Variants of a minibinder against a Bacteroides KilA-N domain-containing protein

The target is a KilA-N domain-containing protein from Bacteroides.

Target sequence: MKYEFIADNGARFEMDIEANKLMLDVAKVAESLRKDKQPQVWMNKRSVPGFLDLACKQMGCKADKLVHEVRKVDGTVELWLEAFVAMEYLRWADDRLATWFAGKINELISDGTISCE

Starting binder sequence: SNGPPTEYQKKRRREIGQAGREAFEEALEEFKKEGKASEEDEKEVRKQIKKFEGPVTGQEVLDAIIKIRGLNIELGIAIQVRFMRKLIELIQQ

A model of the two together, with the target as the first chain:
Amino acid sequence: MKYEFIADNGARFEMDIEANKLMLDVAKVAESLRKDKQPQVWMNKRSVPGFLDLACKQMGCKADKLVHEVRKVDGTVELWLEAFVAMEYLRWADDRLATWFAGKINELISDGTISCE
Amino acid sequence: SNGPPTEYQKKRRREIGQAGREAFEEALEEFKKEGKASEEDEKEVRKQIKKFEGPVTGQEVLDAIIKIRGLNIELGIAIQVRFMRKLIELIQQ
């Protein structure tokens, strides 16, 4: 089963229980960040292809399972990153957001809550 | 959510610590078999694992992974992938 929920800062998560996968829309998280910290800037760095290759090897999957861009009709762009990839982006962009994301995962584990509010 | 952790929260944080130790150990052993981990890498991994003997948060384990990445980036990434998978498994319990 898939759960989708929205954190208090508007960030959207999708958890796929059967696939054991957690995805974060980092485009939404990045709205408050400077232009040079946007996900597209990170995705264009020379180090990212090597990082994604290592992640794919460790996870036994192709990159399209880790990164998913969605362009909406209204012009909104979503960028869904698997939890491991999202953490890497957030740590580069703003360590406080990486801490926030790790905290959300910890809350889901420790508080027993999978809220879909 | 404020206040001291409940007994349930402490239990889950001990499980996070165990997940951390497993991720570090499993990745280290894999890398040693492939000849990709030095004695210095193993020493640092063992040092960090000691920090997870009690309840810990996911952030504390991730901070330790960053130290390993500074020493051997491929090993650190392998640990982090394993740890994140184990965290997602814990969410589902």
């Amino acid at each position: 089963m898939k759960y989708e929920f929205i954190a208090d800062n508007g960030a959207r998560f999708e958890m796929d229980i059967e696939a054991n996968k957690l995805m974060l829309d980092v485009a939404k998280v990045a709205e408050s960040l400077r232009k040079d910290k946007q996900p597209q800037v990170w995705m264009n760095k020379r180090s990212v292809p090597g990082f994604l290759d290592l992640a794919c090897k460790q996870m036994g999957c192709k990159a399209d399972k880790l990164v998913h861009e969605v362009r909406k009709v209204d012009g909104t762009v979503e960028l869904w990153l698997e939890a491991f990839v999202a953490m890497e982006y957030l740590r580069w962009a703003d360590d406080r957001l990486a801490t926030w994301f790790a905290g959300k995962i910890n809350e889901l584990i420790s508080d027993g809550t999978i809220s879909c509010e | 959510s404020n206040g001291p952790p409940t007994e349930y929260q402490k239990k889950r944080r001990r499980e996070i610590g165990q997940a951390g130790r497993e991720a570090f150990e499993e990745a280290l052993e894999e890398f040693k078999k492939e000849g990709k981990a030095s004695e210095e890498d193993e020493k640092e991994v063992r040092k960090q694992i000691k920090k997870f003997e009690g309840p810990v948060t996911g952030q504390e384990v991730l901070d330790a992974i960053i130290k390993i990445r500074g020493l051997n980036i491929e090993l650190g990434i392998a640990i982090q992938v394993r740890f994140m998978r184990k965290l997602i498994e814990l969410i589902q319990q």

All structures and binding changes here are computed predictions, with no measurement to confirm them.

1. Ile16→Leu/Ile77→Lys. In the starting binder, which is the first running best, Ile16 in helix 1 rests on target Ile109, and Ile77 in helix 4 lies against target Leu54 and Phe84. The variant is predicted to bind more loosely and is dropped. It has no reliable modelled placement, so its contacts are unknown. A charged lysine probably suits the nonpolar patch poorly, though either edit could be responsible.

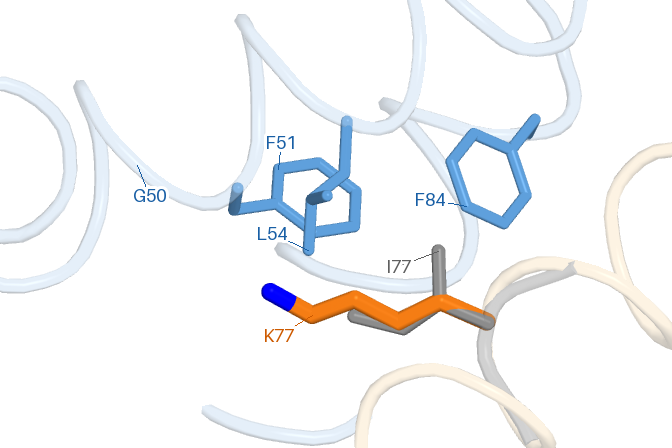
Ile77→Lys, laid onto the earlier design's pose near target Phe51, Leu54 and Phe84, with the old side chain gray, the new one orange and target residues blue. These views use one predicted model apiece and draw its polar contacts as dashes; a bond that most other predictions lack is treated as absent in the text.

2. Tyr8→Ile/Arg12→Leu. Both old residues sit in helix 1 against target Ser110, and Arg12 also touches target Ile109 and hydrogen-bonds to its backbone. After these edits, the binder is expected to hold on more loosely than the running best, which stays. The bound arrangement is uncertain, but a leucine side chain cannot donate that hydrogen bond, which may account for part of the loss.

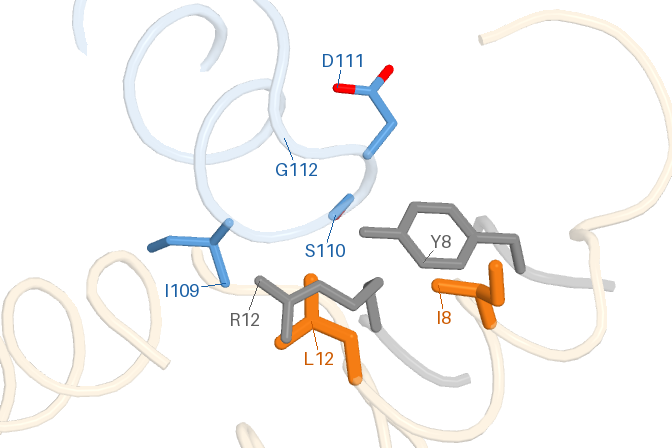
Tyr8→Ile/Arg12→Leu beside target Ile109, Ser110 and Asp111.

3. Ile16→Arg/Ile88→Leu. Binder Ile16 meets target Ile109, while Ile88 in helix 4 contacts target Asn20 and Leu22. Computed binding comes out weaker than for the running best, so neither edit is kept. No dependable structure emerges. Placing a charge beside target Ile109 could be costly, as could moving the side chain's branch point at binder position 88.

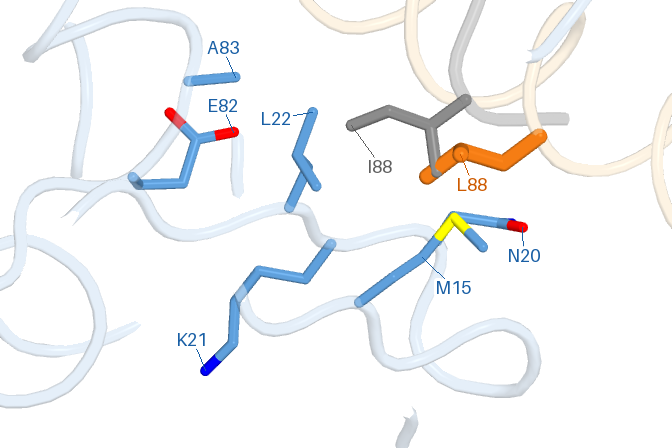
Ile88→Leu among target Met15, Asn20, Lys21 and Leu22.

4. Gln9→Arg/Met84→Leu. Binder Gln9 touches target Ser110 and hydrogen-bonds to Asp111, and binder Met84 in helix 4 lies on target Ala83 and Phe84. The prediction is weakened binding relative to the running best, and the pair is discarded. The new contacts cannot be assigned with confidence. Branched leucine may fit less well than flexible methionine, or arginine may fail to reproduce the glutamine's hydrogen bond.

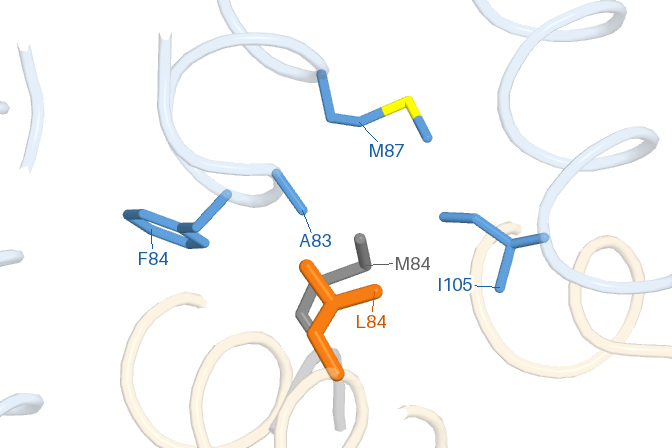
Met84→Leu near target Ala83, Phe84, Met87 and Ile105.

5. Glu30→Leu/Ile88→Tyr. Glu30 in binder helix 1 only grazes target Gln58, whereas Ile88 sits against target Asn20 and Leu22. This sequence is predicted to bind more loosely, leaving the running best in place. Its position on the target is unresolved. Tyrosine may be too bulky for the space isoleucine occupies, although that edit is not tested alone.

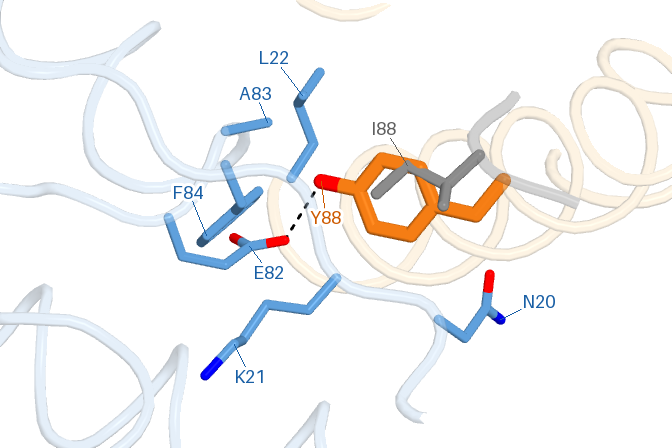
Ile88→Tyr with target Asn20, Leu22, Glu82 and Ala83.

6. Arg13→Pro. Arg13 in binder helix 1 makes only glancing contact with target Asn106 and Ser110. After the edit, the modelled binder holds on more loosely than the running best, and proline is set aside. There is no trustworthy complex to inspect. Proline lacks the backbone NH that a helix needs, so it plausibly distorts the segment carrying binder Arg12 and Ile16.

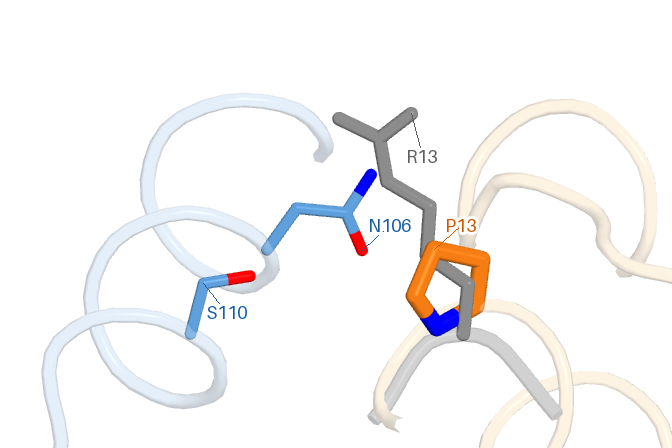
Arg13→Pro opposite target Asn106 and Ser110.

7. Arg69→Leu/Gln80→Glu. Arg69 in binder helix 3 forms a salt bridge with target Glu88 but also lies near the like-charged target Arg91. Gln80 in helix 4 rests on target Phe84. Predicted binding comes out stronger, and this variant becomes the running best. Glu80 keeps the Phe84 contact and pairs with target Arg91, despite the nearby negative Glu88. Leu69 only brushes Arg91, and binder Ile88 gains contact with target Met15. Offering Arg91 an opposite charge while removing a repelling one probably helps, but the edits' shares cannot be separated.

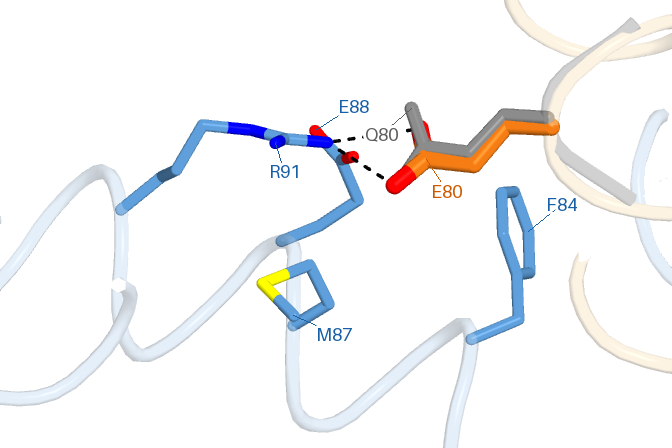
Gln80→Glu beside target Phe84, Glu88 and Arg91.

8. Arg13→Tyr/Arg85→Gln. Binder Arg13 skims target Asn106 and Ser110, and Arg85 in helix 4 leans on target Met59. The computed call is greatly improved binding, and both edits join the running best. Tyr13 settles against target Ser110, and the backbone of Gln85 hydrogen-bonds to target Asn20. The backbone of binder Gly58 also gains a hydrogen bond to target Asn106, while binder Glu89 loses one to Asn20. Such scattered changes suggest that the binder seats itself better overall, with neither edit isolated as the cause.

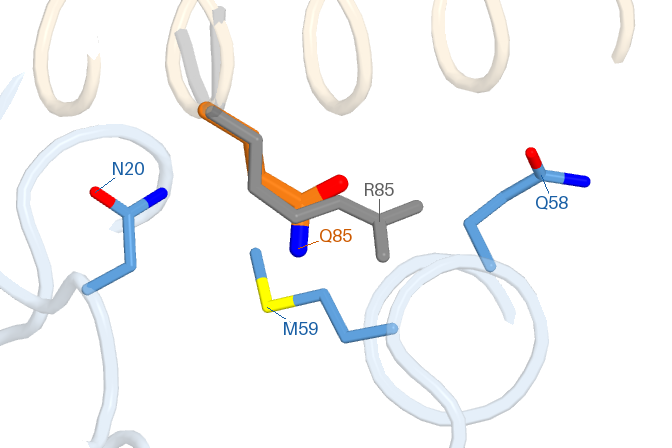
Arg85→Gln near target Asn20, Gln58 and Met59.

9. Gly58→Val. Gly58 in binder helix 3 reaches target Asn106 through a backbone hydrogen bond. The sequence containing valine is predicted to bind more tightly and becomes the running best. Val58 retains the bond and adds packing against target Ala102 and Asn106. The likely benefit is that a compact nonpolar side chain covers a piece of target helix that glycine leaves bare.

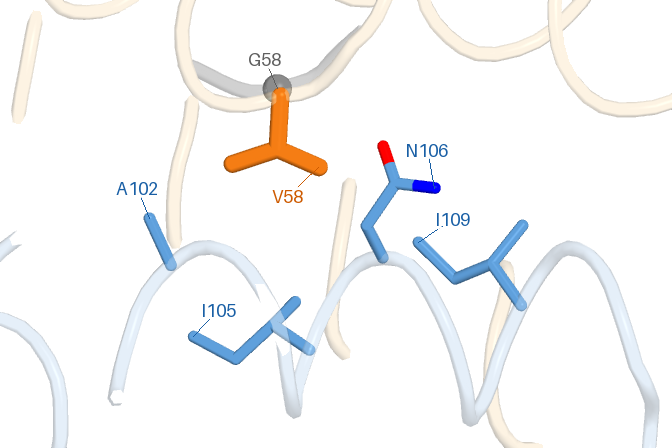
Gly58→Val with target Ala102, Ile105 and Asn106.

10. Ile77→Val/Ile88→Thr. Binder Ile77 now contacts target Phe51, Leu54 and Phe84, and binder Ile88 contacts target Met15, Asn20, Lys21 and Leu22. After these edits, the binder is expected to hold on about as tightly as the running best, which is retained. Val77 keeps the same partners, and Thr88 loses only Leu22. Both replacements branch at the beta carbon, as isoleucine does, which may preserve enough of the fit.

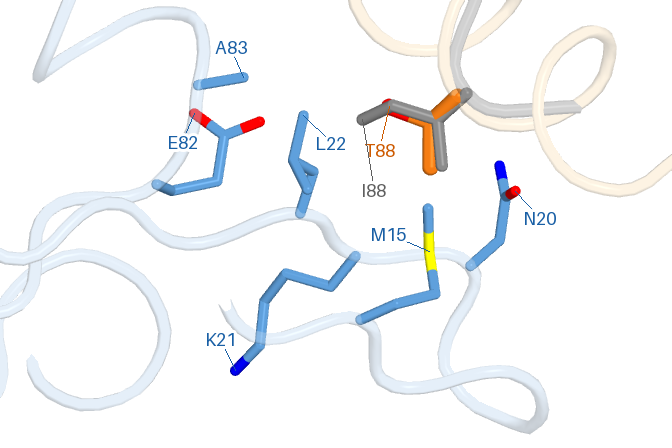
Ile88→Thr among target Met15, Asn20, Lys21 and Leu22.

11. Glu80→Arg. Binder Glu80 lies on target Phe84, bridging to target Arg91 with Glu88 close by. With this edit, computed binding comes out far weaker than for the running best, so glutamate stays. Arg80 still touches Phe84 and now pairs with Glu88, but it brings positive charge next to Arg91, and binder Ile77 loses its Phe84 contact. The two salt bridges are apparently not interchangeable. Repulsion from Arg91 and disturbed neighboring packing probably outweigh the new pairing.

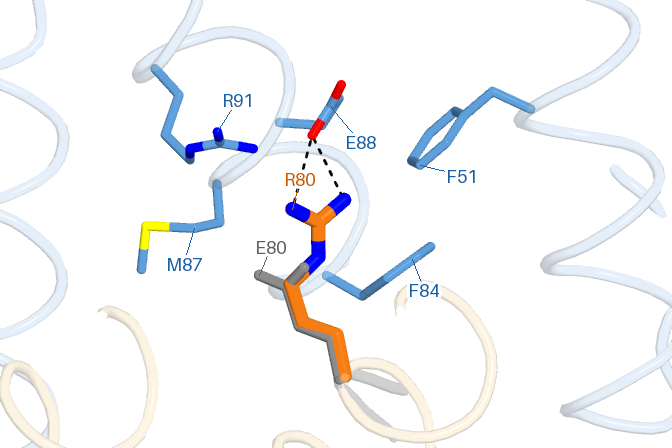
Glu80→Arg beside target Phe84, Glu88 and Arg91.

12. Leu87→Ala/Ile91→Leu. In binder helix 4, Leu87 meets target Ile105 and Ile109, and Ile91 meets target Met15, Leu108 and Ile109. Binding is predicted to be essentially unchanged, and the edits are not carried forward. Ala87 scarcely reaches the two isoleucines, Leu91 keeps its predecessor's partners, and binder Ile88 loses target Lys21. Bulk at binder position 87 may matter little, unless Leu91 compensates for its removal.

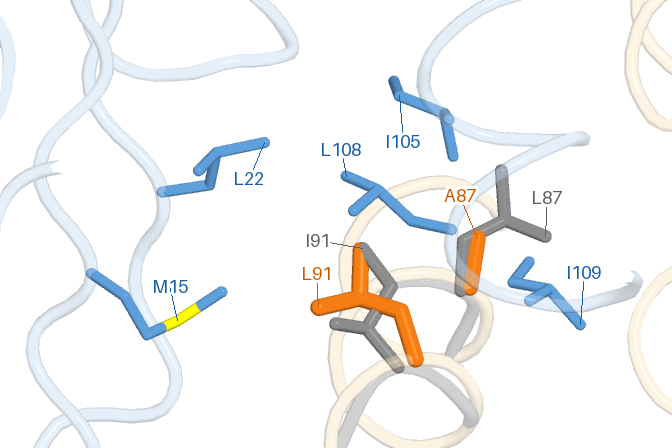
Leu87→Ala/Ile91→Leu near target Met15, Ile105, Leu108 and Ile109.

13. Ile88→Val/Glu89→Lys. Binder Ile88 lies across the target strand residues Met15, Asn20, Lys21 and Leu22, and the backbone of binder Glu89 hydrogen-bonds to Asn20. The variant is modelled as binding with much the same tightness, so the running best stands. All these contacts persist. Valine seems large enough here, and a bond made through the backbone can plausibly survive reversal of the side chain's charge.

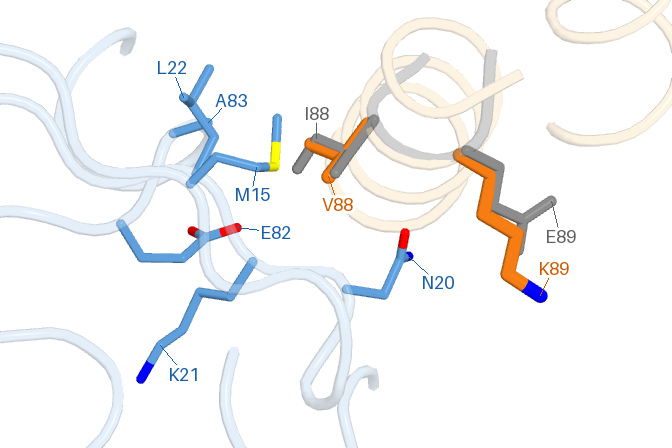
Ile88→Val/Glu89→Lys with target Met15, Asn20, Lys21 and Leu22.

14. Leu87→Trp. Binder Leu87 rests against target Ile105 and Ile109. After the edit, the predicted hold is about as tight as that of the running best, and leucine is kept. Trp87 contacts target Leu22, Phe101 and Ile105. Target Met87 gains contact with binder Met84 but loses binder Leu62, and the backbone hydrogen bonds from binder Gln85 and Glu89 to target Asn20 disappear. The large ring's new packing may be cancelled by what it disturbs.

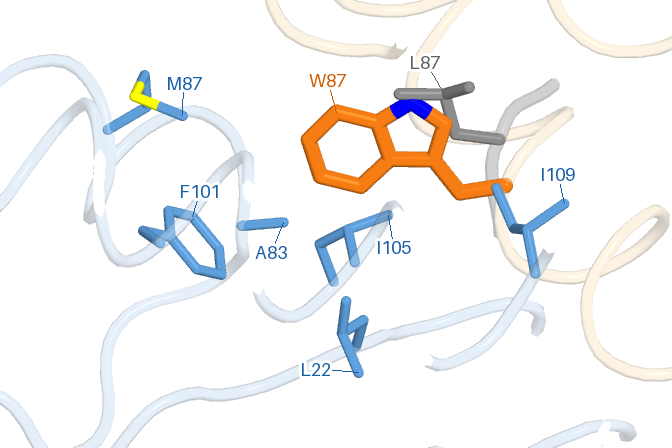
Leu87→Trp among target Leu22, Phe101, Ile105 and Ile109.

15. Arg82→Lys/Leu87→Phe. Arg82 in binder helix 4 just reaches target Gln58, and Leu87 touches target Ile105 and Ile109. Modelled binding comes out weaker than for the running best, and both edits are dropped. Lys82 remains marginal, while Phe87 keeps only Ile105. Binder Met84 and Ile88 gain target Met87 and Ile17, respectively. However, binder Glu89 and Gln92 lose their hydrogen bonds to target Asn20, and Gln92 leaves target Met15. The ring may shift the end of the helix without tryptophan's compensating reach, though a role for Lys82 is not excluded.

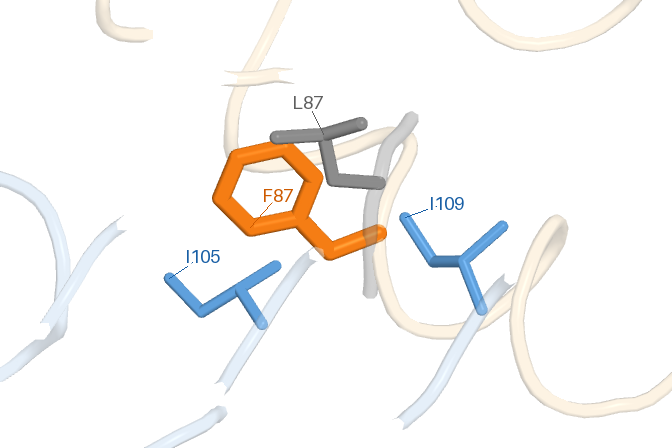
Leu87→Phe beside target Ile105 and Ile109.

16. Glu30→Asp/Glu74→Asn. Binder Glu30 lightly touches target Gln58, and Glu74, early in helix 4, lies on target Leu54. The computed call is roughly unchanged binding, and the running best remains. Asp30 has no lasting target contact, and Asn74 only grazes Leu54. Shortening both side chains has little net effect, which suggests that these peripheral contacts contribute little.

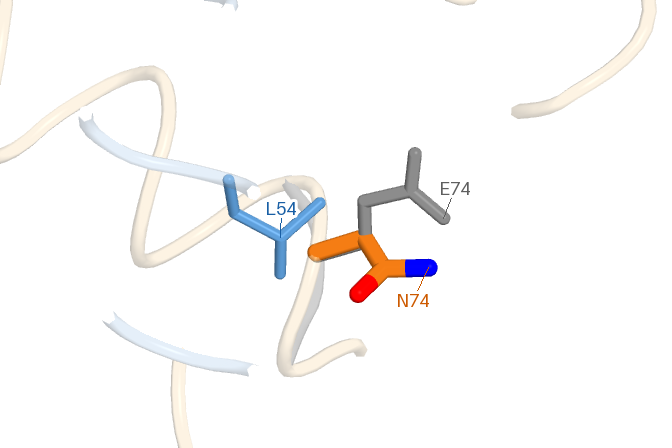
Glu74→Asn next to target Leu54.

17. Val81→Ile. Val81, midway along binder helix 4, nestles among target Ala55, Gln58, Met59 and Phe84. The sequence containing isoleucine is predicted to bind about as tightly, so valine stays. Ile81 has the same partners, while binder Ala78 loses contact with target Gln58. The site appears to accommodate an extra carbon without rewarding it.

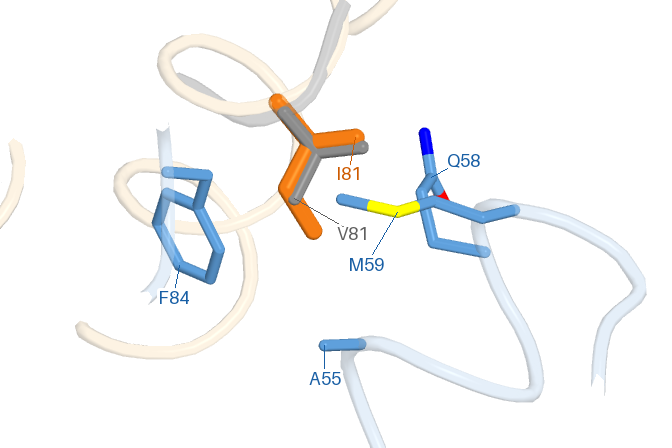
Val81→Ile among target Ala55, Gln58, Met59 and Phe84.

18. Ala78→Arg. Ala78 in binder helix 4 touches target Gln58. After the edit, the binder is expected to hold on about as firmly as the running best, which keeps alanine. Arg78 also touches Gln58 and finds no new partner. Its extra length and charge probably extend into solvent.

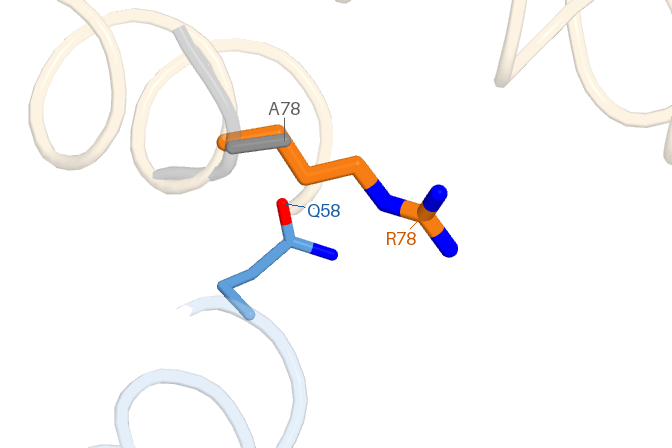
Ala78→Arg next to target Gln58.

19. Leu75→Ile/Glu89→Lys. Leu75 in binder helix 4 makes no consistent target contact, and binder Glu89 bonds through its backbone to target Asn20. Predicted binding comes out about equal to that of the running best, and neither edit is adopted. Ile75 likewise has no steady partner, while Lys89 keeps the bond and also leans on Asn20. Binder Met84 trades target Ala83 for Met87. As in variant 13, the charge at binder position 89 seems unimportant.

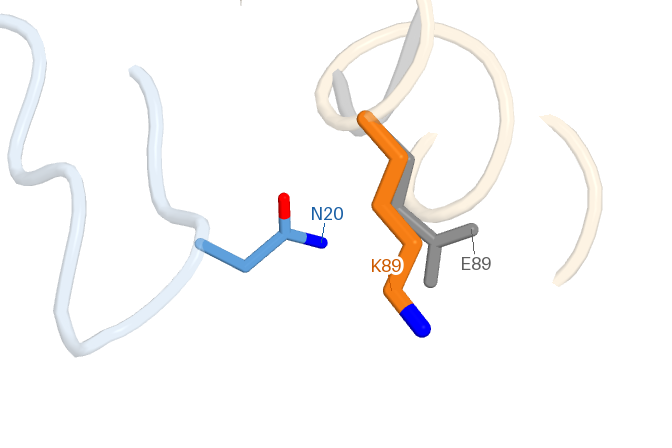
Glu89→Lys next to target Asn20.

The overall best is variant 9, which carries Arg13→Tyr/Gly58→Val/Arg69→Leu/Gln80→Glu/Arg85→Gln. It is predicted to bind far more tightly than the starting design, and its interface is modelled with confidence.

Final binder sequence: SNGPPTEYQKKRYREIGQAGREAFEEALEEFKKEGKASEEDEKEVRKQIKKFEGPVTVQEVLDAIIKILGLNIELGIAIEVRFMQKLIELIQQ

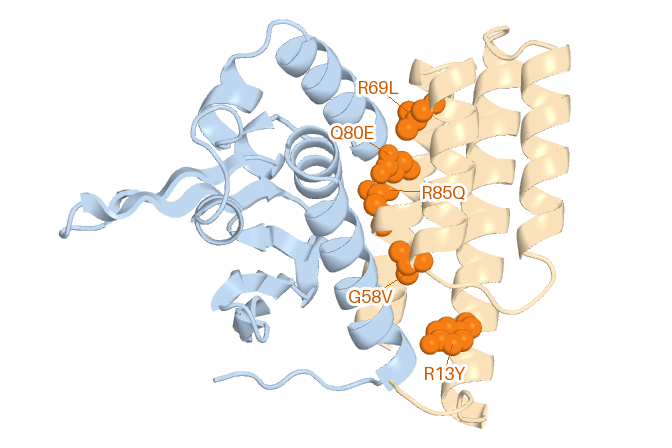
The whole final complex, with the target pale blue, the binder pale orange and the side chains that differ from the start shown as orange spheres.

Against this target, the predictions favor a binder whose helix 4 presents a largely nonpolar face of medium-sized side chains. Binder Ile77, Val81 and Met84 gather around target Phe84, Ile88 covers the target's strands, and binder Leu87, Leu90 and Ile91 meet target Ile109. Beside that face, binder position 80 is best served by glutamate paired with target Arg91, and position 58 by a small nonpolar side chain such as valine. Those two preferences rest on single edits. Binder Leu69, Tyr13 and Gln85 are favored as members of paired edits. The best model also keeps hydrogen bonds from helix 1 to target Ile109 and Asp111, from helix 3 to target Asn106, and from the end of helix 4 to target Asn20.

The predictions leave room for smaller beta-branched residues at binder positions 77 and 88, isoleucine at 81, and positive charge at 78 or 89, none with a clear gain. They argue most directly against arginine at 80 and proline at 13. Less certainly, because the edits come in pairs, they disfavor positive charge at the nonpolar positions 16 and 77, leucine at 12 or 84, and leucine or tyrosine at 88. Aromatic bulk at binder position 87 brings no predicted benefit, and both variants that carry it lose hydrogen bonds to target Asn20.